# A minibinder against a bacterial nucleotidyltransferase

The starting design is a 93-residue helical minibinder modelled against a bacterial nucleotidyltransferase, possibly a single domain of it.

Target sequence: MNDKLANLLPEFKRASLRFKEVMEKEPDEFIRDSAIQRFEFTFELGWKAMKACLEEKGLKVYSPKEAIRSAFQEKIISREQGEVWLKMLETGNKTTHMYNEAMVKEIYNQLAAYVETAGQLVGELS

Starting binder: MFEEIKELLKELADLLDDTFLEDYEDKDLFKLRMLIGEYIDIEDDEEKMIKVLKKIAKVMKKMLKKLKKNLEKYGKVYKFMKKVYKKIKEAVN

A model of the two together, with the target as the first chain:
């Protein structure tokens, strides 16, 4: 485990747990906003953790898409994990735009499917 | 010009990682990183490159104002981001 991954992993674990916790709560306006923000942190830390793993193998990536695809190619994640992480990327791209209440609800409804996959990667890298 | 900007954005991405490893709770930083990734992944579509660079410049302008408030801590990343911002502005104008 390189120094970057060792530094990222506690934060990734914390973010993943906080994401899981907010998704267990009954949604309202504030819960949905928090869930989206916790998803964003979890996604960012997840793809950065993949990047750190790839760097340990001598591979440099500079985008989330490259990180996810290369992590699959290097068997850091399974094909099924990679498919979910690519959907998470698509959702994450949506969160970078200004959005209204309808879009918040739409994004929120996609998030439950991501909790287990994020936690799985935390566990596998730990 | 666009390939030069890709290399500058890769260097910026490394600097952002070194500077903000523990600051993942910043929406502008998240947005900037996602947009840099989007730009790097474009191969032969100058129209799309320009569109994404305009979005990057908008976020960079906002972030430069924030970084300027603490140049003691952020001076290195501020200087480099300002350089990249100017290069992007040249490319999209």
């Amino acid at each position: 485990m390189n120094d970057k991954l060792a530094n990222l992993l506690p934060e990734f674990k914390r973010a993943s747990l906080r994401f899981k916790e907010v998704m267990e709560k009954e949604p309202d306006e504030f819960i949905r906003d928090s869930a989206i923000q916790r998803f964003e942190f979890t996604f960012e830390l997840g793809w950065k953790a993949m990047k750190a793993c790839l760097e340990e193998k001598g591979l440099k990536v500079y985008s989330p898409k490259e990180a996810i695809r290369s992590a699959f190619q290097e068997k850091i994640i399974s094909r099924e994990q990679g498919e979910v992480w690519l959907k998470m990327l698509e959702t994450g791209n949506k969160t970078t735009h200004m959005y209204n209440e309808a879009m918040v609800k739409e994004i929120y409804n996609q998030l439950a499917a991501y909790v287990e996959t994020a936690g799985q990667l935390v566990g596998e890298l730990s | 010009m666009f390939e030069e900007i890709k290399e500058l954005l890769k260097e910026l991405a490394d600097l952002l990682d070194d500077t903000f490893l523990e600051d993942y709770e910043d929406k502008d930083l998240f947005k900037l990183r996602m947009l840099i990734g989007e730009y790097i992944d474009i191969e032969d579509d100058e129209e799309k490159m320009i569109k994404v660079l305009k979005k990057i410049a908008k976020v960079m302008k906002k972030m430069l104002k924030k970084l300027k408030k603490n140049l003691e801590k952020y001076g290195k990343v501020y200087k480099f981001m300002k350089k990249v911002y100017k290069k992007i502005k040249e490319a999209v104008n």

The binder's first helix sets Asp14 and Asp17 against target lysines. The following loop lies over target Leu8, Phe41 and Leu45, and the second helix runs from target Glu40 and Thr96 toward Tyr62. Nothing here is measured: structures are predicted, and each mutation's effect is inferred from the computed interface. Each variant is built on the best design so far, the template.

## The second helix and its neighbours

The first variant combines Phe30Tyr and Arg33Tyr. Binder Phe30 rests against target Glu40, Glu44, Gly92 and Thr96, while binder Arg33 pairs with target Glu44 but lies near positive Lys48. The variant scores above the start and becomes the template. Tyr30 hydrogen-bonds to target Thr95 and the Gly92 backbone; Tyr33 meets target Glu44 and Trp47 and hydrogen-bonds to Lys48. Added bonds or relieved repulsion could explain the gain.

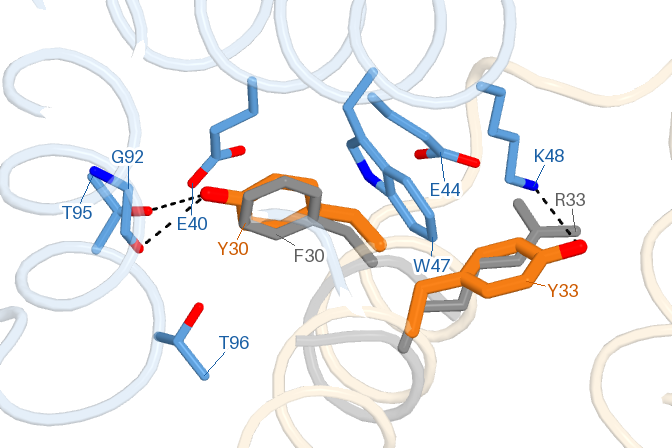
Phe30Tyr and Arg33Tyr, with old side chains gray, new ones orange and target residues, including Trp47, Lys48 and Thr95, blue. In every panel, a dashed line is a polar contact in that particular model; the description keeps to bonds found in a majority of the models.

Leu21Met and Ile40Ser replace a leucine touching target Asn7 and Leu8 and an isoleucine touching target Tyr62. Predicted binding weakens. Methionine keeps only Asn7 and serine hardly reaches the target, suggesting a loss of hydrophobic contact.

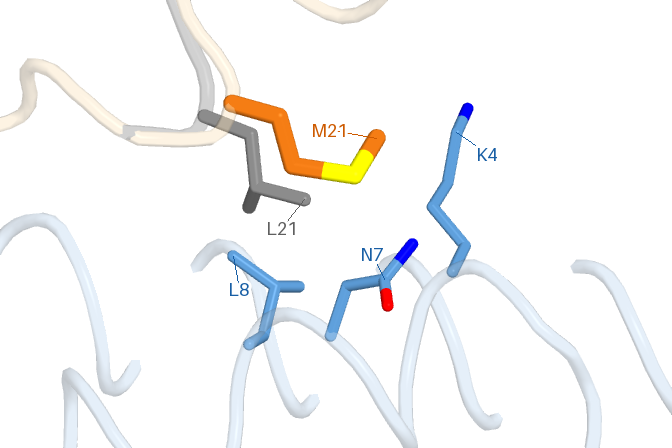
Leu21Met beside target Lys4, Asn7 and Leu8.

Asp14Gln and Asp41Leu alter two acids, the first bonded to target Lys51 and Tyr62, the second to target Ser63. This pair scores below the template. Leu41 contacts target Ser63, Lys65 and Glu66, but Gln14 only grazes the surface, so the new packing probably cannot repay the lost polar bonds.

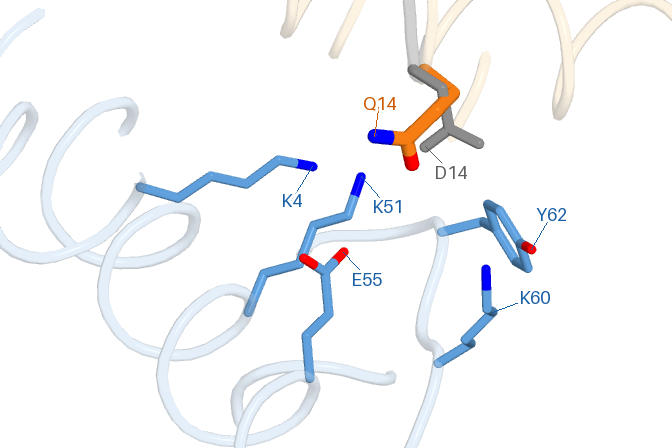
Asp14Gln near target Lys51, Lys60 and Tyr62.

Ala13Gly removes a methyl group skimming target Tyr62, and Tyr30Asp replaces the ring against target Glu40. The variant falls far below the template. Gly13 has no steady contact, and Asp30 touches only target Phe41. An acid near target Glu40 and Glu44 is likely repelled, and glycine may loosen the first helix.

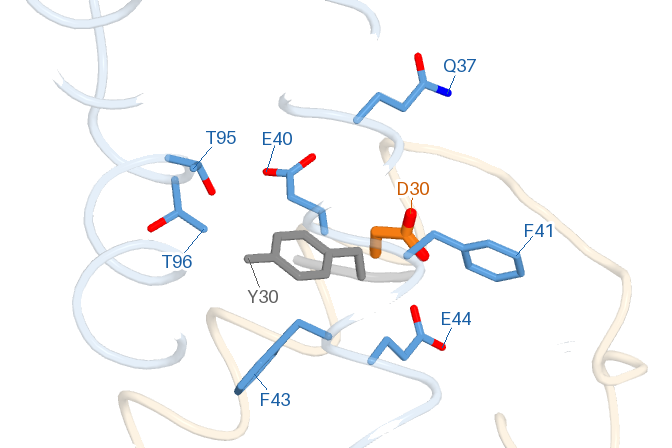
Tyr30Asp among target Glu40, Phe41 and Glu44.

## The loop and the adjoining helices

Leu21Asp and Tyr30Arg change the leucine on target Asn7 and Leu8 and the tyrosine bonded to target Gly92 and Thr95. Together they are predicted to weaken binding. Arg30 forms a salt bridge with target Glu40, but Asp21 loses its hold, plausibly because a charge suits Leu8 poorly.

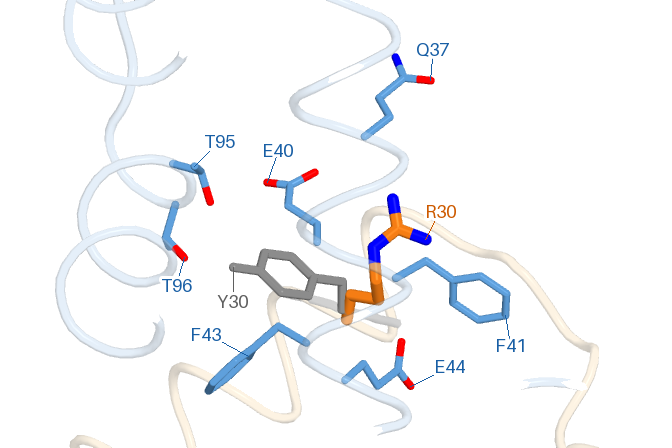
Tyr30Arg with target Glu40, Phe41 and Glu44.

Leu21Phe revisits that leucine, alongside Glu38Leu at a residue hydrogen-bonded to target His97. The result is level with the template, which is kept. Phe21 touches target Asn7 and Leu38 touches target Asn93, perhaps an even trade of contacts.

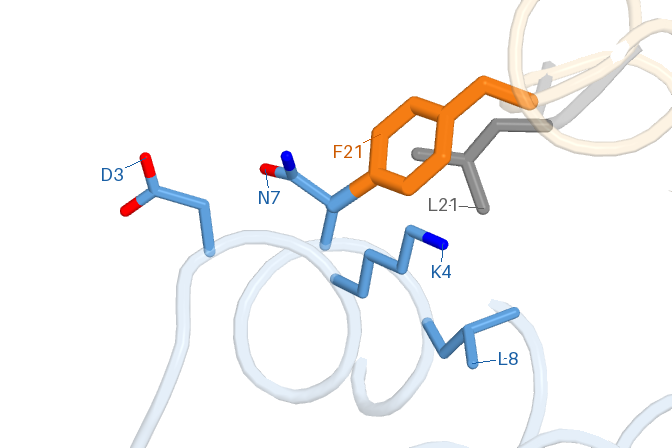
Leu21Phe near target Asn7 and Leu8.

Leu9Phe and Glu22Val affect binder residues with no steady target contact. The pair is predicted to strengthen binding, and both mutations join the template. Phe9 stays off the interface, while Val22 settles against target Asn7, Leu8 and Glu11. Swapping an acid for a compact hydrophobic group near Glu11 plausibly helps, though Phe9 may contribute indirectly.

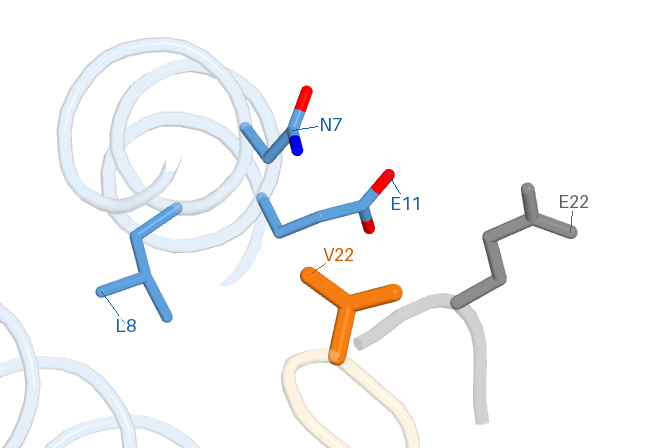
Glu22Val beside target Asn7, Leu8 and Glu11.

Val22Phe enlarges that valine, and Lys27His replaces a lysine bonded to target Glu40 and the Thr95 backbone. The variant scores below the new template. Phe22 touches only target Leu8, and His27 keeps just a hydrogen bond to Glu40. Excess bulk or the missing salt bridge may be responsible.

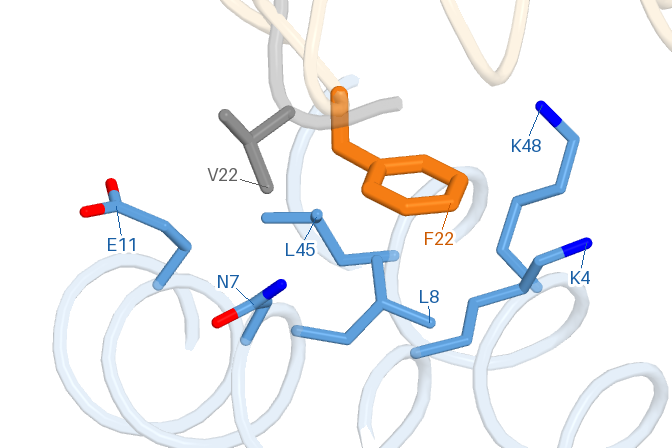
Val22Phe with target Asn7, Leu8 and Glu11.

Next come Ala13Gln and Tyr24Ile. The alanine brushes target Lys51 and Tyr62; the tyrosine covers target Phe41 and Leu45 and hydrogen-bonds to Glu11. Modelled binding weakens. Gln13 bonds to both of the alanine's neighbours, but Ile24 touches only target Glu44 and Leu45, and losing the ring's contacts likely outweighs that gain.

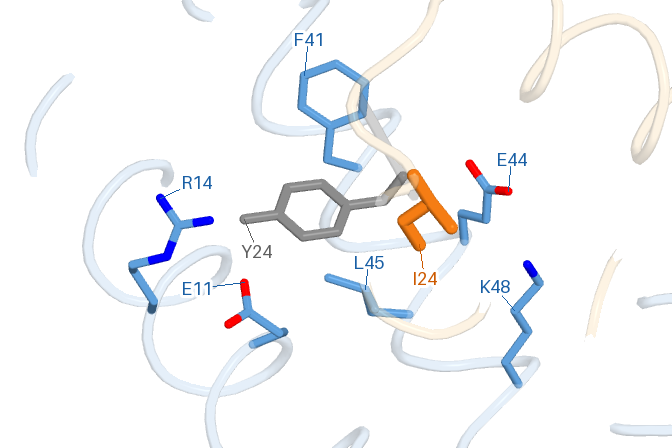
Tyr24Ile among target Glu11, Phe41 and Leu45.

Lys10Arg, at a residue leaning on target Tyr62, accompanies Tyr30Arg, at the ring between target Glu40 and Thr96. Predicted binding is essentially unchanged, and the template stays. Arg10 keeps Tyr62, while Arg30 takes over the Glu40 salt bridge from binder Lys27, apparently exchanging one partner for another.

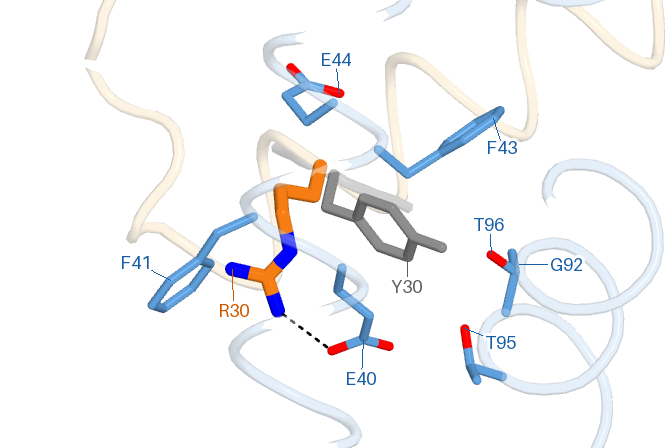
Tyr30Arg near target Glu40, Glu44 and Thr96.

Lys10Ile and Tyr24Trp change the lysine on target Tyr62 and the tyrosine on target Glu11, Phe41 and Leu45. This variant scores far below the template. Both new residues keep those partners, so their contacts do not explain the drop, although bonds to target Lys48 and Lys60 disappear elsewhere.

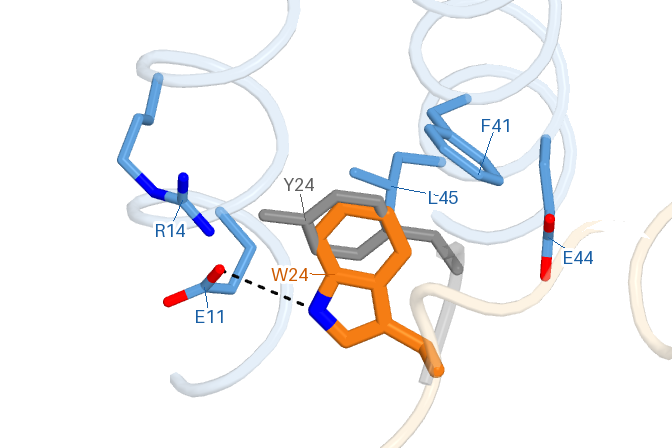
Tyr24Trp beside target Glu11, Phe41 and Leu45.

Tyr24Leu and Tyr30Arg replace the rings bonded to target Glu11 and Thr95, respectively. Predicted binding weakens sharply. Leu24 reaches only target Glu44 and Leu45, and Arg30 again displaces binder Lys27 from target Glu40. Since Arg30 is tolerated alongside Arg10, suspicion falls on position 24 or on losing both rings together.

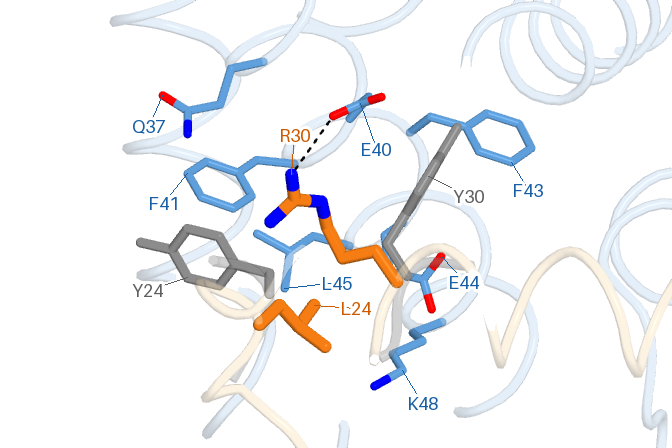
Tyr24Leu and Tyr30Arg with target Glu40, Phe41 and Leu45.

Leu21Val and Glu25Ile both sit in the loop. The leucine now touches target Lys4 and Leu8, its backbone bonded to Lys48, and the glutamate lies on target Phe41. The pair scores below the template. Both new side chains largely disengage, and binder Val22 loses target Leu8 and Glu11, suggesting a shifted loop.

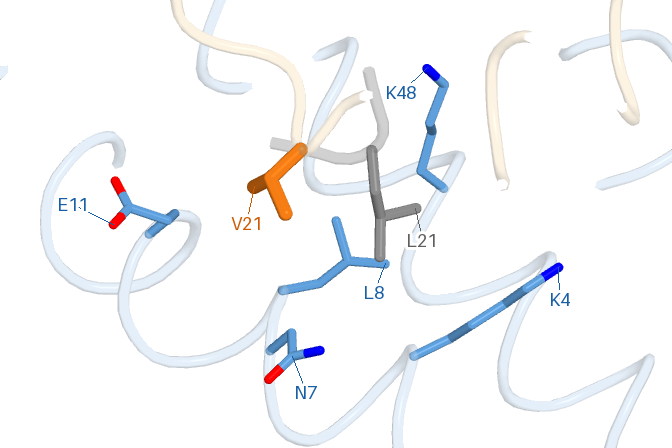
Leu21Val near target Lys4, Leu8 and Lys48.

## Along the target's central helix and its flanks

Glu25Trp replaces the glutamate on target Phe41, and Gly37Leu adds a side chain where the binder skims target Tyr62, Ser63 and Pro64. The variant lands far below the template. Trp25 contacts target Gln37 and Phe41, and Leu37 meets target Trp47 and Pro64. Contacts with target Lys4 are lost, so the added bulk may change how the binder seats.

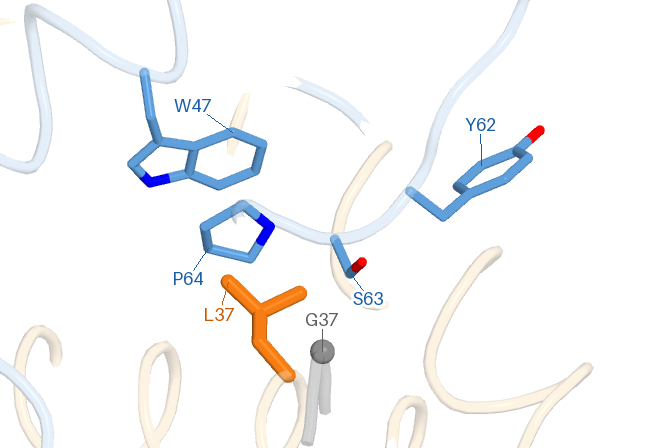
Gly37Leu among target Trp47, Tyr62 and Pro64.

Val22Leu lengthens the residue on target Asn7, Leu8 and Glu11, while Tyr30Phe removes the hydroxyl bonded to target Gly92 and Thr95. The variant roughly ties with the template and is not carried forward. Leu22 retains Asn7 and Leu8, and Phe30 lies against target Glu40, Glu44 and Thr96. The hydroxyl therefore seems dispensable.

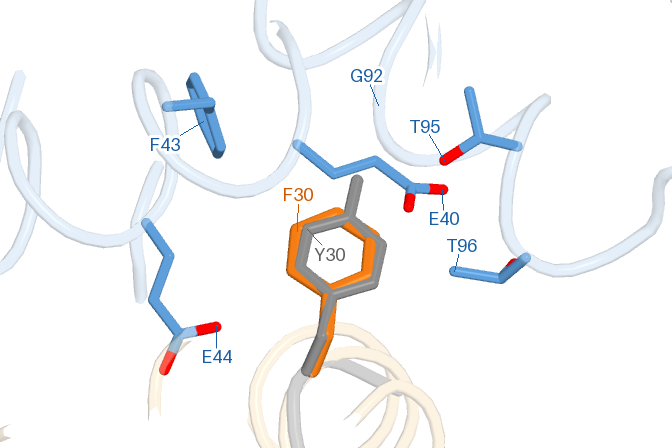
Tyr30Phe with target Glu40, Thr95 and Thr96.

Ala13Tyr enlarges the alanine near target Lys51 and Tyr62, and Tyr24Phe removes the hydroxyl bonded to target Glu11. Binding is predicted to weaken. Tyr13 gains target Trp47 and Tyr62, but Phe24 retains only target Leu45. This hydroxyl may hold its ring in position, though Tyr13 could share the blame.

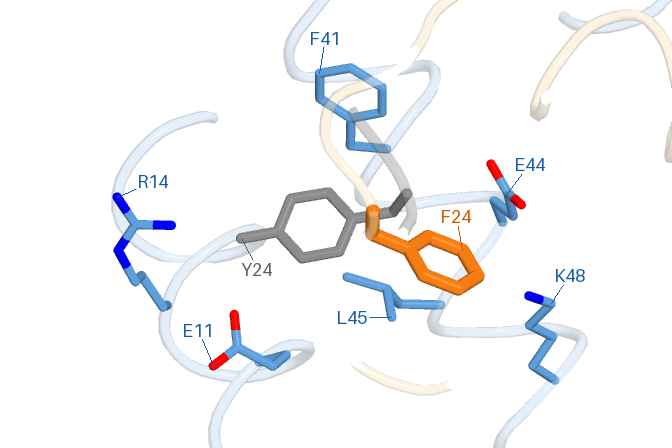
Tyr24Phe beside target Glu11, Phe41 and Leu45.

Lys27Tyr and Ile40Glu replace the lysine paired with target Glu40 and the isoleucine on target Tyr62. The combination scores below the template. Tyr27 keeps the bond to target Thr95's backbone but forms no salt bridge, and binder Glu40 scarcely meets target Tyr62. Either loss could account for the decline.

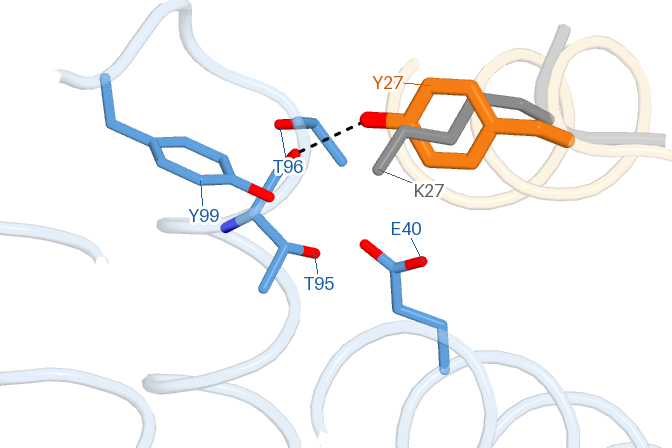
Lys27Tyr near target Glu40 and Thr95.

## The whole interface

The best design carries Leu9Phe, Glu22Val, Phe30Tyr and Arg33Tyr. It scores far above the start, and its interface is predicted with confidence.

Final binder: MFEEIKELFKELADLLDDTFLVDYEDKDLYKLYMLIGEYIDIEDDEEKMIKVLKKIAKVMKKMLKKLKKNLEKYGKVYKFMKKVYKKIKEAVN

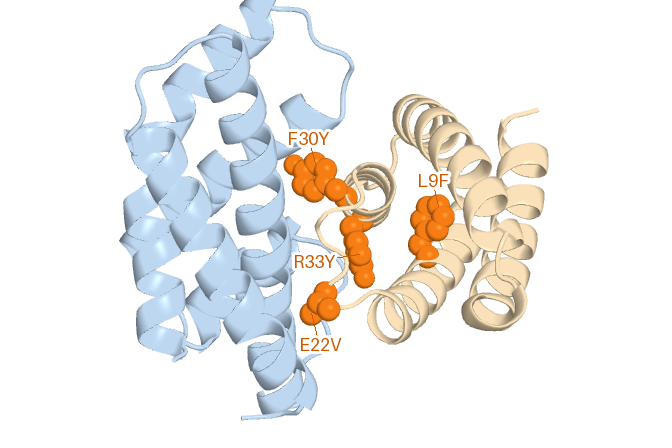
The final complex, with the target pale blue, the binder pale orange and side chains that differ from the start as orange spheres.

Because mutations come in pairs, preferences at single positions remain inferences. In the binder's loop, the predictions favor leucine or phenylalanine at 21 and valine or leucine at 22, over target Asn7 and Leu8. They also favor tyrosine at 24, spanning target Glu11, Phe41 and Leu45; every variant replacing it scores lower.

On the binder's helices, they favor Asp14 facing target lysines, Lys27 paired with target Glu40, an aromatic ring at 30 (arginine is sometimes tolerated), Tyr33 against target Trp47 and Lys48, and Ile40 on target Tyr62. They argue against acids at binder positions 21 and 30, polar replacements at 40, and added bulk at 25 and 37 together, even when it brings new contacts.